# A nanobody against a pentatricopeptide repeat protein

The surface covered by the binder lay toward the C-terminal end of the target sequence: a largely hydrophobic helical face, bordered by a short polar loop. The target was a pentatricopeptide repeat-containing protein from Phaseolus angularis, possibly a single domain of it, and the binder was a nanobody (VHH). All structures and outcomes here were computed, and none was checked by experiment.

Target sequence: MSNKQKIHLHCHSRPPSPDHDNVHNSVSQFRSMFHMRPLPSIYQFGQILGSLTRMKHYSTTTSLFKQMELKGIQSNLVILNIVIYCFWSLS

Starting binder: EVQLVESGGGLVQPGGSLRLSCAASGGTDRFNVMGWFRQAPGKEREFVAAIILSGGITAYADSVKGRFTISADNSKNTAYLQMNSLKPEDTAVYYCAKMRYFRFADWGQGTLVTVSS

Predicted complex (target, then binder):
């Protein structure tokens, strides 16, 4: 299979919210942000979580949020509302 | 109807600490979420912190991160706000709130916190 760069070229022509390929890329982007120094702003984390939630990827969103918690990254109200909505949608 | 009773406000010197409590009675929602907001004179009410009582999931305003800690006792339907390293800028009326249907809809009467030398 082609490397990440070839997969990127294949799927990257679409806007940031198109479904399946953007989910994989969004997860990768989100997780890579844990290693940035300084850490990205909480709003940048929230933008990705919000996008995934608008695309109805609720389990993915809650999984990424749990990774934020494990890393000790404190949430804001926007992210809390997203997480509550995801939990409500999955129940 | 939901009733929210705040306590713990008062006068404190800069660098001091206070602990606010909010007991909720009545009302149920699928997710029990409580929060604290504050309003300083001449300013809009602003978010401070919130918690999902059953899960312990928390959120904070940027201005209070690292200084304030929200916690809960789910069995008593009570939220707590531990406020450390208080600054004059933290002077405000602090309101407890309870979420219904994704909005903070129920509000307490407020408790005054004054931070002054």
């Amino acid at each position: 299979m082609s490397n990440k760069q070839k997969i990127h070229l294949h799927c990257h022509s679409r806007p940031p919210s198109p479904d399946h390929d953007n989910v994989h890329n969004s997860v990768s982007q989100f997780r890579s942000m844990f290693h940035m120094r300084p850490l990205p702003s909480i709003y940048q984390f929230g933008q990705i979580l919000g996008s995934l939630t608008r695309m109805k990827h609720y389990s993915t969103t809650t999984s990424l949020f749990k990774q934020m918690e494990l890393k000790g990254i404190q949430s804001n109200l926007v992210i809390l509302n997203i997480v509550i909505y995801c939990f409500w949608s999955l129940s | 109807e939901v009733q929210l009773v705040e306590s713990g406000g008062g006068l404190v010197q800069p660098g001091g600490s206070l602990r606010l409590s909010c007991a909720a009675s009545g009302g149920t929602d699928r997710f029990n979420v409580m929060g604290w907001f504050r309003q300083a004179p001449g300013k809009e009410r602003e978010f401070v912190a919130a918690i999902i009582l059953s899960g312990g999931i928390t959120a904070y305003a940027d201005s209070v991160k690292g200084r304030f800690t929200i916690s809960a006792d789910n069995s008593k339907n009570t939220a707590y706000l531990q406020m450390n390293s208080l600054k004059p800028e933290d002077t405000a009326v602090y309101y407890c709130a309870k979420m219904r249907y994704f909005r903070f809809a129920d509000w307490g009467q407020g408790t005054l916190v004054t931070v002054s030398s």

Numbering runs sequentially along each chain, not by an antibody scheme. In the starting model, the binder's CDR1 residues Arg30 and Phe31 met target Trp88, while its Val33, Ile52, Met99 and Phe102 gathered around target Ile84. Binder Ile57, Ala59, Tyr60 and Lys65 extended the interface toward target Phe65 and the Gln74–Asn76 loop. Each variant was built on the current lead, initially this design, and compared with it.

## CDR2 and the edges of the interface

Should I57L be made, the model predicted, recognition of the target would deteriorate. Binder Ile57 had rested against target Phe65 and Phe87. Leucine kept both and reached target Glu69, to which the backbone of binder Thr58 also formed a hydrogen bond. These added contacts did not explain the decline.

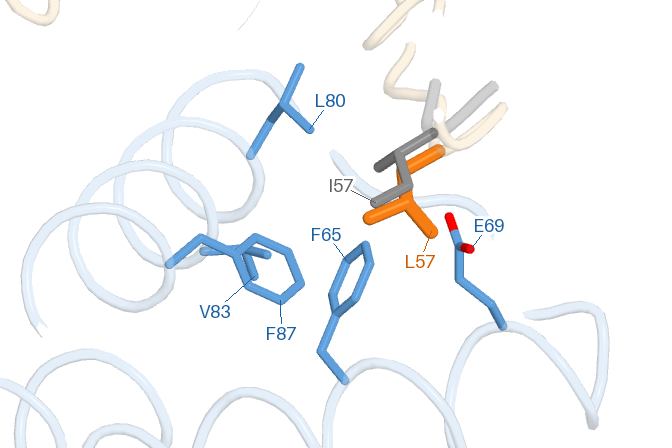
I57L near target Phe65, Glu69 and Phe87, with the old side chain in gray, the new one in orange and target residues in blue. Here and below, any dashes link polar atoms that lie close in one sampled model; the description keeps to bonds found in a majority of the models.

F31W+A59M was predicted to bind far more weakly than the current lead, and no reliable pose emerged. Binder Phe31 had packed against target Phe87 and Trp88, and binder Ala59 against target Ser75, Asn76 and Leu80. Both replacements added bulk. Methionine may have crowded a space suited to a methyl group, but the pair could not be separated.

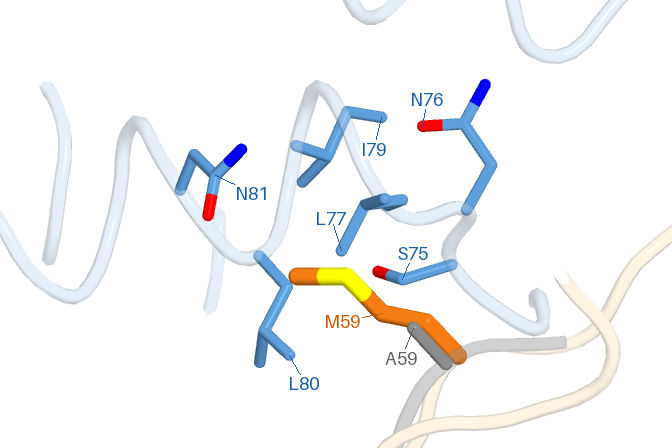
A59M laid onto the earlier design's pose, with target Ser75, Asn76 and Leu80.

With F104D, the predicted affinity fell sharply, and the binder could not be placed with confidence. Its CDR3 residue Phe104 had only grazed target Leu77, so lost contact seemed an insufficient cause. The ring may have supported CDR3 itself, or a charged carboxylate may have been unwelcome beside a hydrophobic patch.

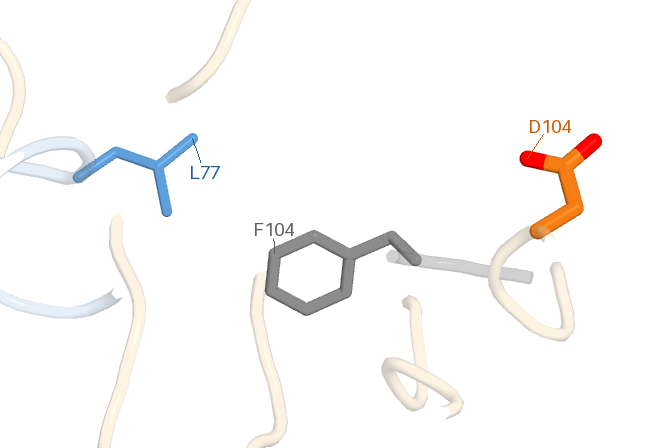
F104D superimposed on the earlier design's pose, beside target Leu77.

Were R30I+I57Q+F102W introduced, recognition was expected to worsen. Binder Arg30 had packed against target Trp88 and hydrogen-bonded to Ser91, whereas isoleucine held no lasting contact. Gln57 kept target Phe65 and Phe87, and Trp102 kept target Ile84, Tyr85 and Trp88. Losing a long polar side chain at position 30 was the visible cost, though it was not isolated.

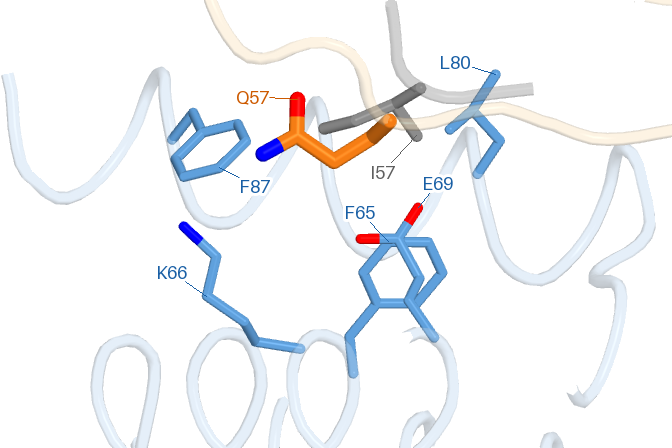
I57Q among target Phe65, Glu69 and Phe87.

## CDR1 and CDR2 along the helical face

Against the current lead, R30S+F31Y came out far weaker in the prediction, with no trustworthy complex. Serine was probably too short to reproduce the arginine's reach to target Trp88 and Ser91. Tyrosine added a hydroxyl to a ring that had lain against target Phe87 and Trp88, and burying a hydroxyl without a partner is costly. Either change could have been responsible.

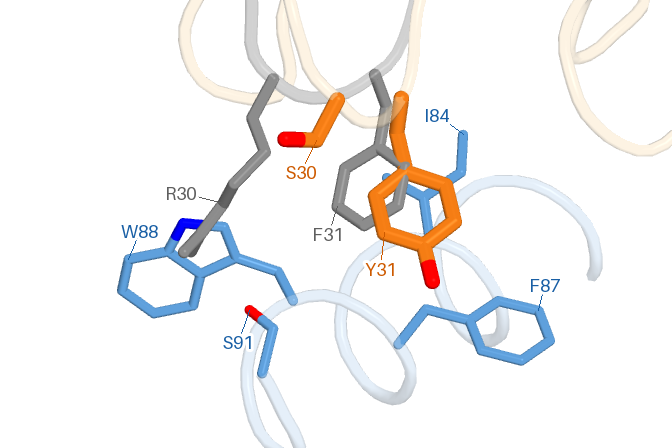
R30S+F31Y with target Phe87, Trp88 and Ser91.

With A59N alone, the computed affinity dropped steeply and the pose became uncertain. Binder Ala59 had sat against target Ser75, Asn76 and Leu80, next to the backbone hydrogen bond between binder Tyr60 and target Ser75. Polar asparagine fared as badly as the variant carrying nonpolar methionine, which suggested a shortage of room where the backbones approached.

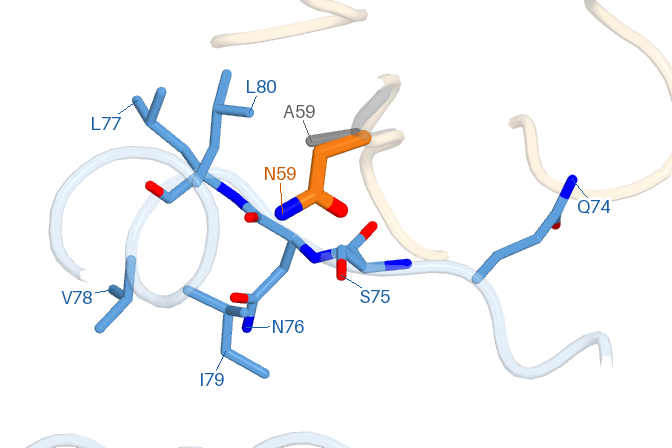
A59N placed on the earlier design's pose, near target Ser75, Asn76 and Leu80.

Should D29I+F31Y+I52V be made, recognition was predicted to deteriorate greatly. No dependable pose remained from which to read new contacts. Binder Asp29 had made no steady contact, while Ile52 had packed against target Leu80 and Ile84. Tyrosine had again replaced the phenylalanine facing target Phe87 and Trp88, making it a suspect, though not a proven cause.

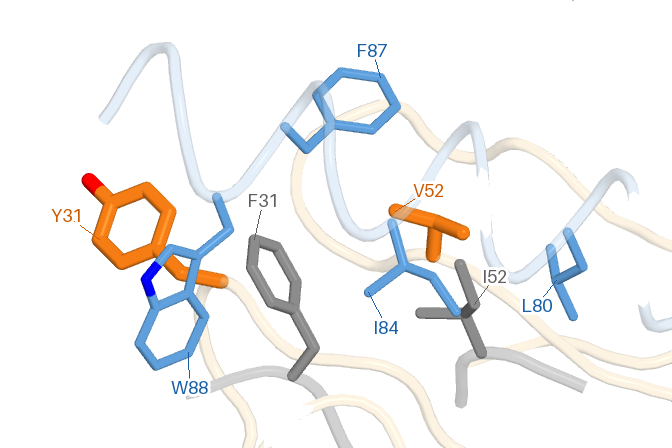
F31Y and I52V with target Leu80, Ile84, Phe87 and Trp88.

I52V+Y101R was predicted to bind more strongly than the current lead, and replaced it. Val52 kept target Ile84 but gave up Leu80, while binder Ile57 picked up Leu80 and binder Phe31 reached Ile84. Trimming a methyl group may have let these neighbours settle closer. Position 101 made no steady target contact as either tyrosine or arginine, but an indirect contribution remained possible. Valine at position 52 was evidently not enough to explain the previous variant's failure.

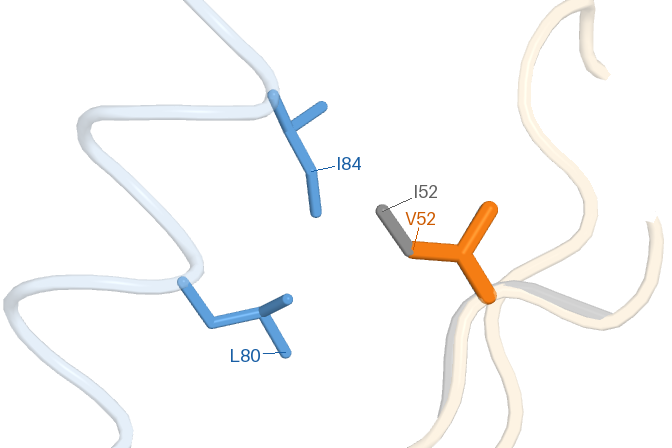
I52V beside target Leu80 and Ile84.

## The CDR1 contacts near target Trp88

With F31W+T58I, the predicted affinity fell far below that of the new lead. Binder Trp31 touched target Ile84, Phe87 and Trp88, as phenylalanine had, and position 58 still only brushed target Ser75. However, the hydrogen bond from binder Lys65 to the backbone of target Gln74 disappeared. A small shift along the loop was plausible, but could not be assigned to either mutation.

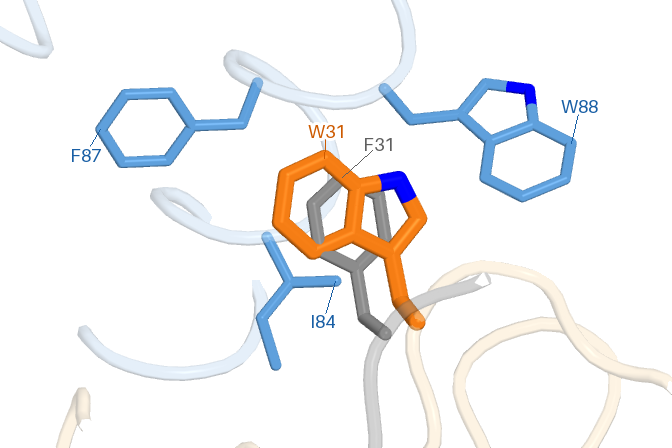
F31W against target Ile84, Phe87 and Trp88.

Were R30Q+F31W made, recognition was expected to decline. Binder Gln30 only skimmed target Ser91, losing the arginine's hydrogen bond and its packing against Trp88. Binder Trp31 retained target Phe87 and Trp88 but not Ile84. The larger ring could thus be accommodated, yet it had found no additional partner in either posed variant.

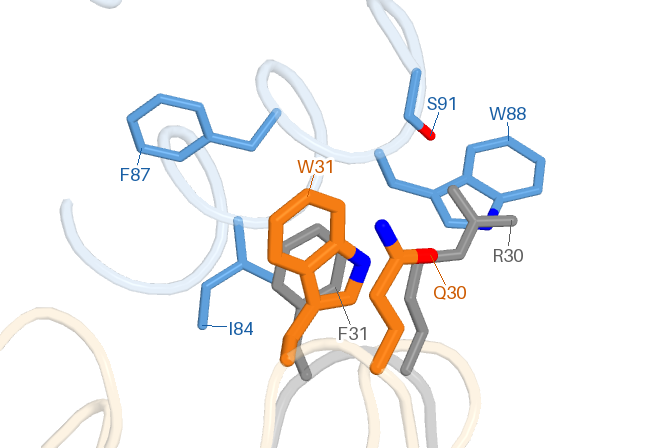
R30Q+F31W with target Ile84, Phe87, Trp88 and Ser91.

Relative to the current lead, R30Y+F31G was modelled as far weaker, without a credible binding pose. Glycine removed the binder ring that had covered target Ile84, Phe87 and Trp88, and probably loosened CDR1. Tyrosine at position 30 evidently did not compensate, and it also displaced the arginine that had bonded to target Ser91.

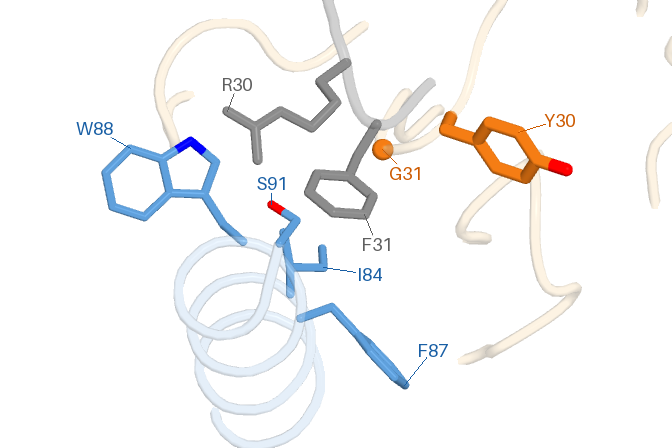
R30Y+F31G overlaid on the earlier design's pose, near target Ile84, Phe87, Trp88 and Ser91.

With F31Y+V33I, the computed affinity fell heavily, and the complex was no longer confidently predicted. Binder Phe31 and Val33 had both contacted target Ile84. A hydroxyl on one and an extra methyl on the other may have overfilled this hydrophobic junction, although their effects were not separable.

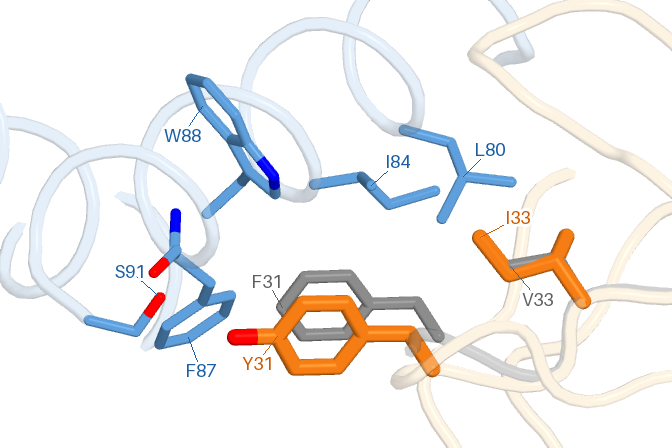
F31Y+V33I set on the earlier design's pose, around target Ile84, Phe87 and Trp88.

## CDR3 and the middle of the helical face

Should R30F+V33L+M99F be made, the prediction was for much poorer recognition. No convincing pose was found. Binder Val33 and Met99 had shared target Ile84, so enlarging both may have crowded it, while phenylalanine at position 30 could not supply the side-chain hydrogen bond to target Ser91.

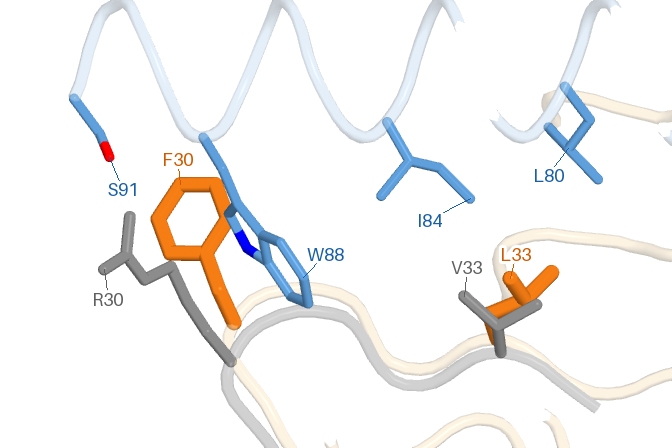
R30F and V33L with target Ile84, Trp88 and Ser91.

R30K+I57H+M99Y was predicted to be stronger than the current lead, and was carried forward. Binder His57 kept target Phe65 and Phe87, released Leu80 and hydrogen-bonded to Glu69. Binder Tyr99 kept target Ile84 while packing against and hydrogen-bonding to Asn81. Lys30 preserved the bond to target Ser91 but left Trp88, and binder Phe31 lost Ile84. The gain plausibly came from rings that combined packing with a polar partner, though no mutation was isolated.

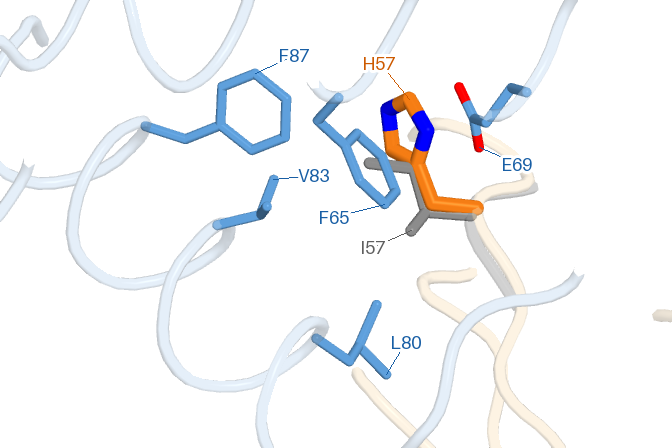
I57H with target Phe65, Glu69 and Phe87.

With F31Y+V52W+Y99W, the expected affinity fell a long way, and no firm pose survived. Binder Val52 and Tyr99 had both lain against target Ile84, where two indole rings were probably too bulky. The mutations also removed the hydroxyl suited to target Asn81 and put a new one beside target Phe87 and Trp88, leaving several possible causes.

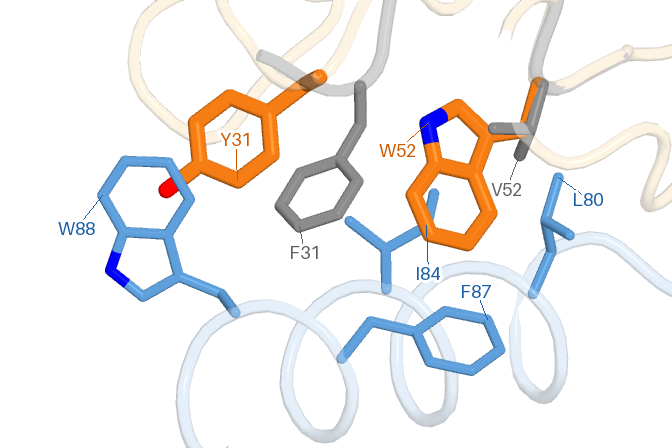
F31Y and V52W mapped onto the earlier design's pose, with target Ile84, Phe87 and Trp88.

Were Y99W+F104N introduced, recognition was predicted to suffer severely. The binder again lacked a reliable placement. Tryptophan can donate a hydrogen bond, but its geometry may not have suited target Asn81 as the tyrosine's had. Asparagine removed the binder ring near target Leu77, a loss already poorly tolerated in F104D, so tryptophan could not be blamed alone.

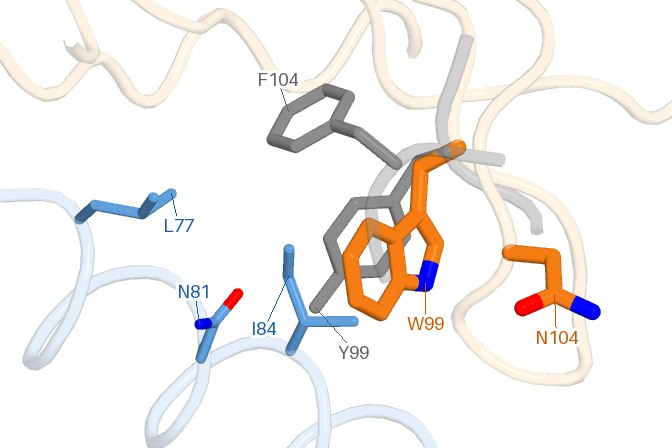
Y99W+F104N laid over the earlier design's pose, near target Leu77, Asn81 and Ile84.

Y99R was computed to bind more strongly than the current lead, and took its place. Binder Arg99 retained the hydrogen bond to target Asn81 and the packing against Ile84, though it no longer packed against Asn81. Binder Arg101 now rested on target Trp88, while Phe102 withdrew from Ile84. A flexible chain with a polar tip may have satisfied Asn81 while letting CDR3 shift, bringing Arg101 to an aromatic ring, a common partner for arginine.

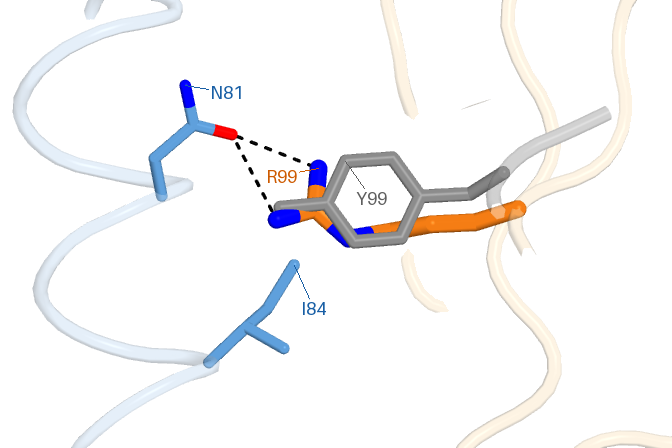
Y99R beside target Asn81 and Ile84.

With F31Y+A50S+F104W, the predicted affinity dropped markedly, leaving no well-defined complex. Binder Ala50 and Phe104 had made only glancing contact with target Leu80 and Leu77, respectively. The variant added hydroxyls beside target Leu80 and the Phe87–Trp88 pair, and bulk near Leu77. Every variant containing F31Y had lost its pose, but that mutation was never tested alone.

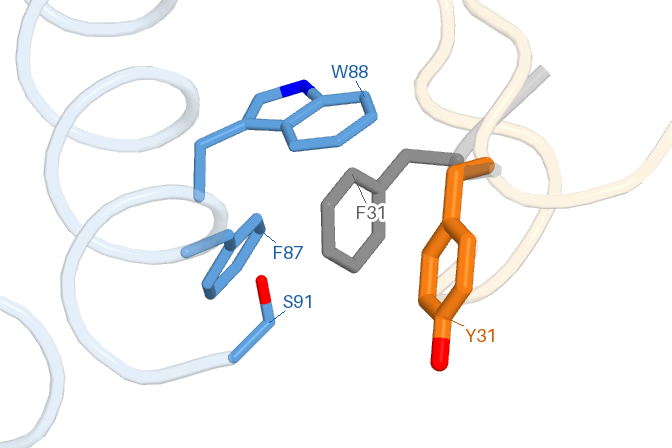
F31Y positioned on the earlier design's pose, with target Phe87, Trp88 and Ser91.

## The whole interface

The best design was the Y99R variant, which differed from the start by R30K+I52V+I57H+M99R+Y101R. It was predicted to bind far better than the starting design, with a confident interface. In its final model, binder Lys30 packed against target Trp88 and Ser91, without the earlier hydrogen bond.

Final binder: EVQLVESGGGLVQPGGSLRLSCAASGGTDKFNVMGWFRQAPGKEREFVAAIVLSGGHTAYADSVKGRFTISADNSKNTAYLQMNSLKPEDTAVYYCAKRRRFRFADWGQGTLVTVSS

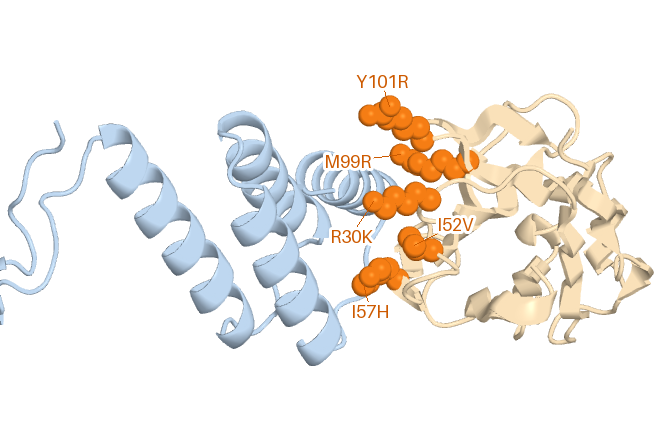
The whole final complex, with the target in pale blue, the binder in pale orange and side chains that differ from the start as orange spheres.

The predictions favored a closely fitted hydrophobic centre. Target Ile84 was met by compact valines at binder positions 33 and 52, and target Phe87, Trp88 and Tyr85 by phenylalanines at 31 and 102. Along the target loop, the favored design kept a small Ala59, the Tyr60 backbone bond to Ser75 and the Lys65 bond to the Gln74 backbone. Binder Phe47 covered target Leu77, with Phe104 nearby.

Around that centre, the predictions favored side chains able both to pack and to make polar contacts: histidine at binder position 57 for target Glu69, arginine at 99 for Asn81, and long basic residues at 30 and 101 near Trp88. Of these, only the arginine at 99 was tested alone.

The clearest changes to avoid were A59N and F104D, each predicted to be very damaging by itself. The models also disfavored leucine at 57 and, on evidence from combined mutations only, replacing Phe31, losing the basic residue at 30, or enlarging positions 33 and 52.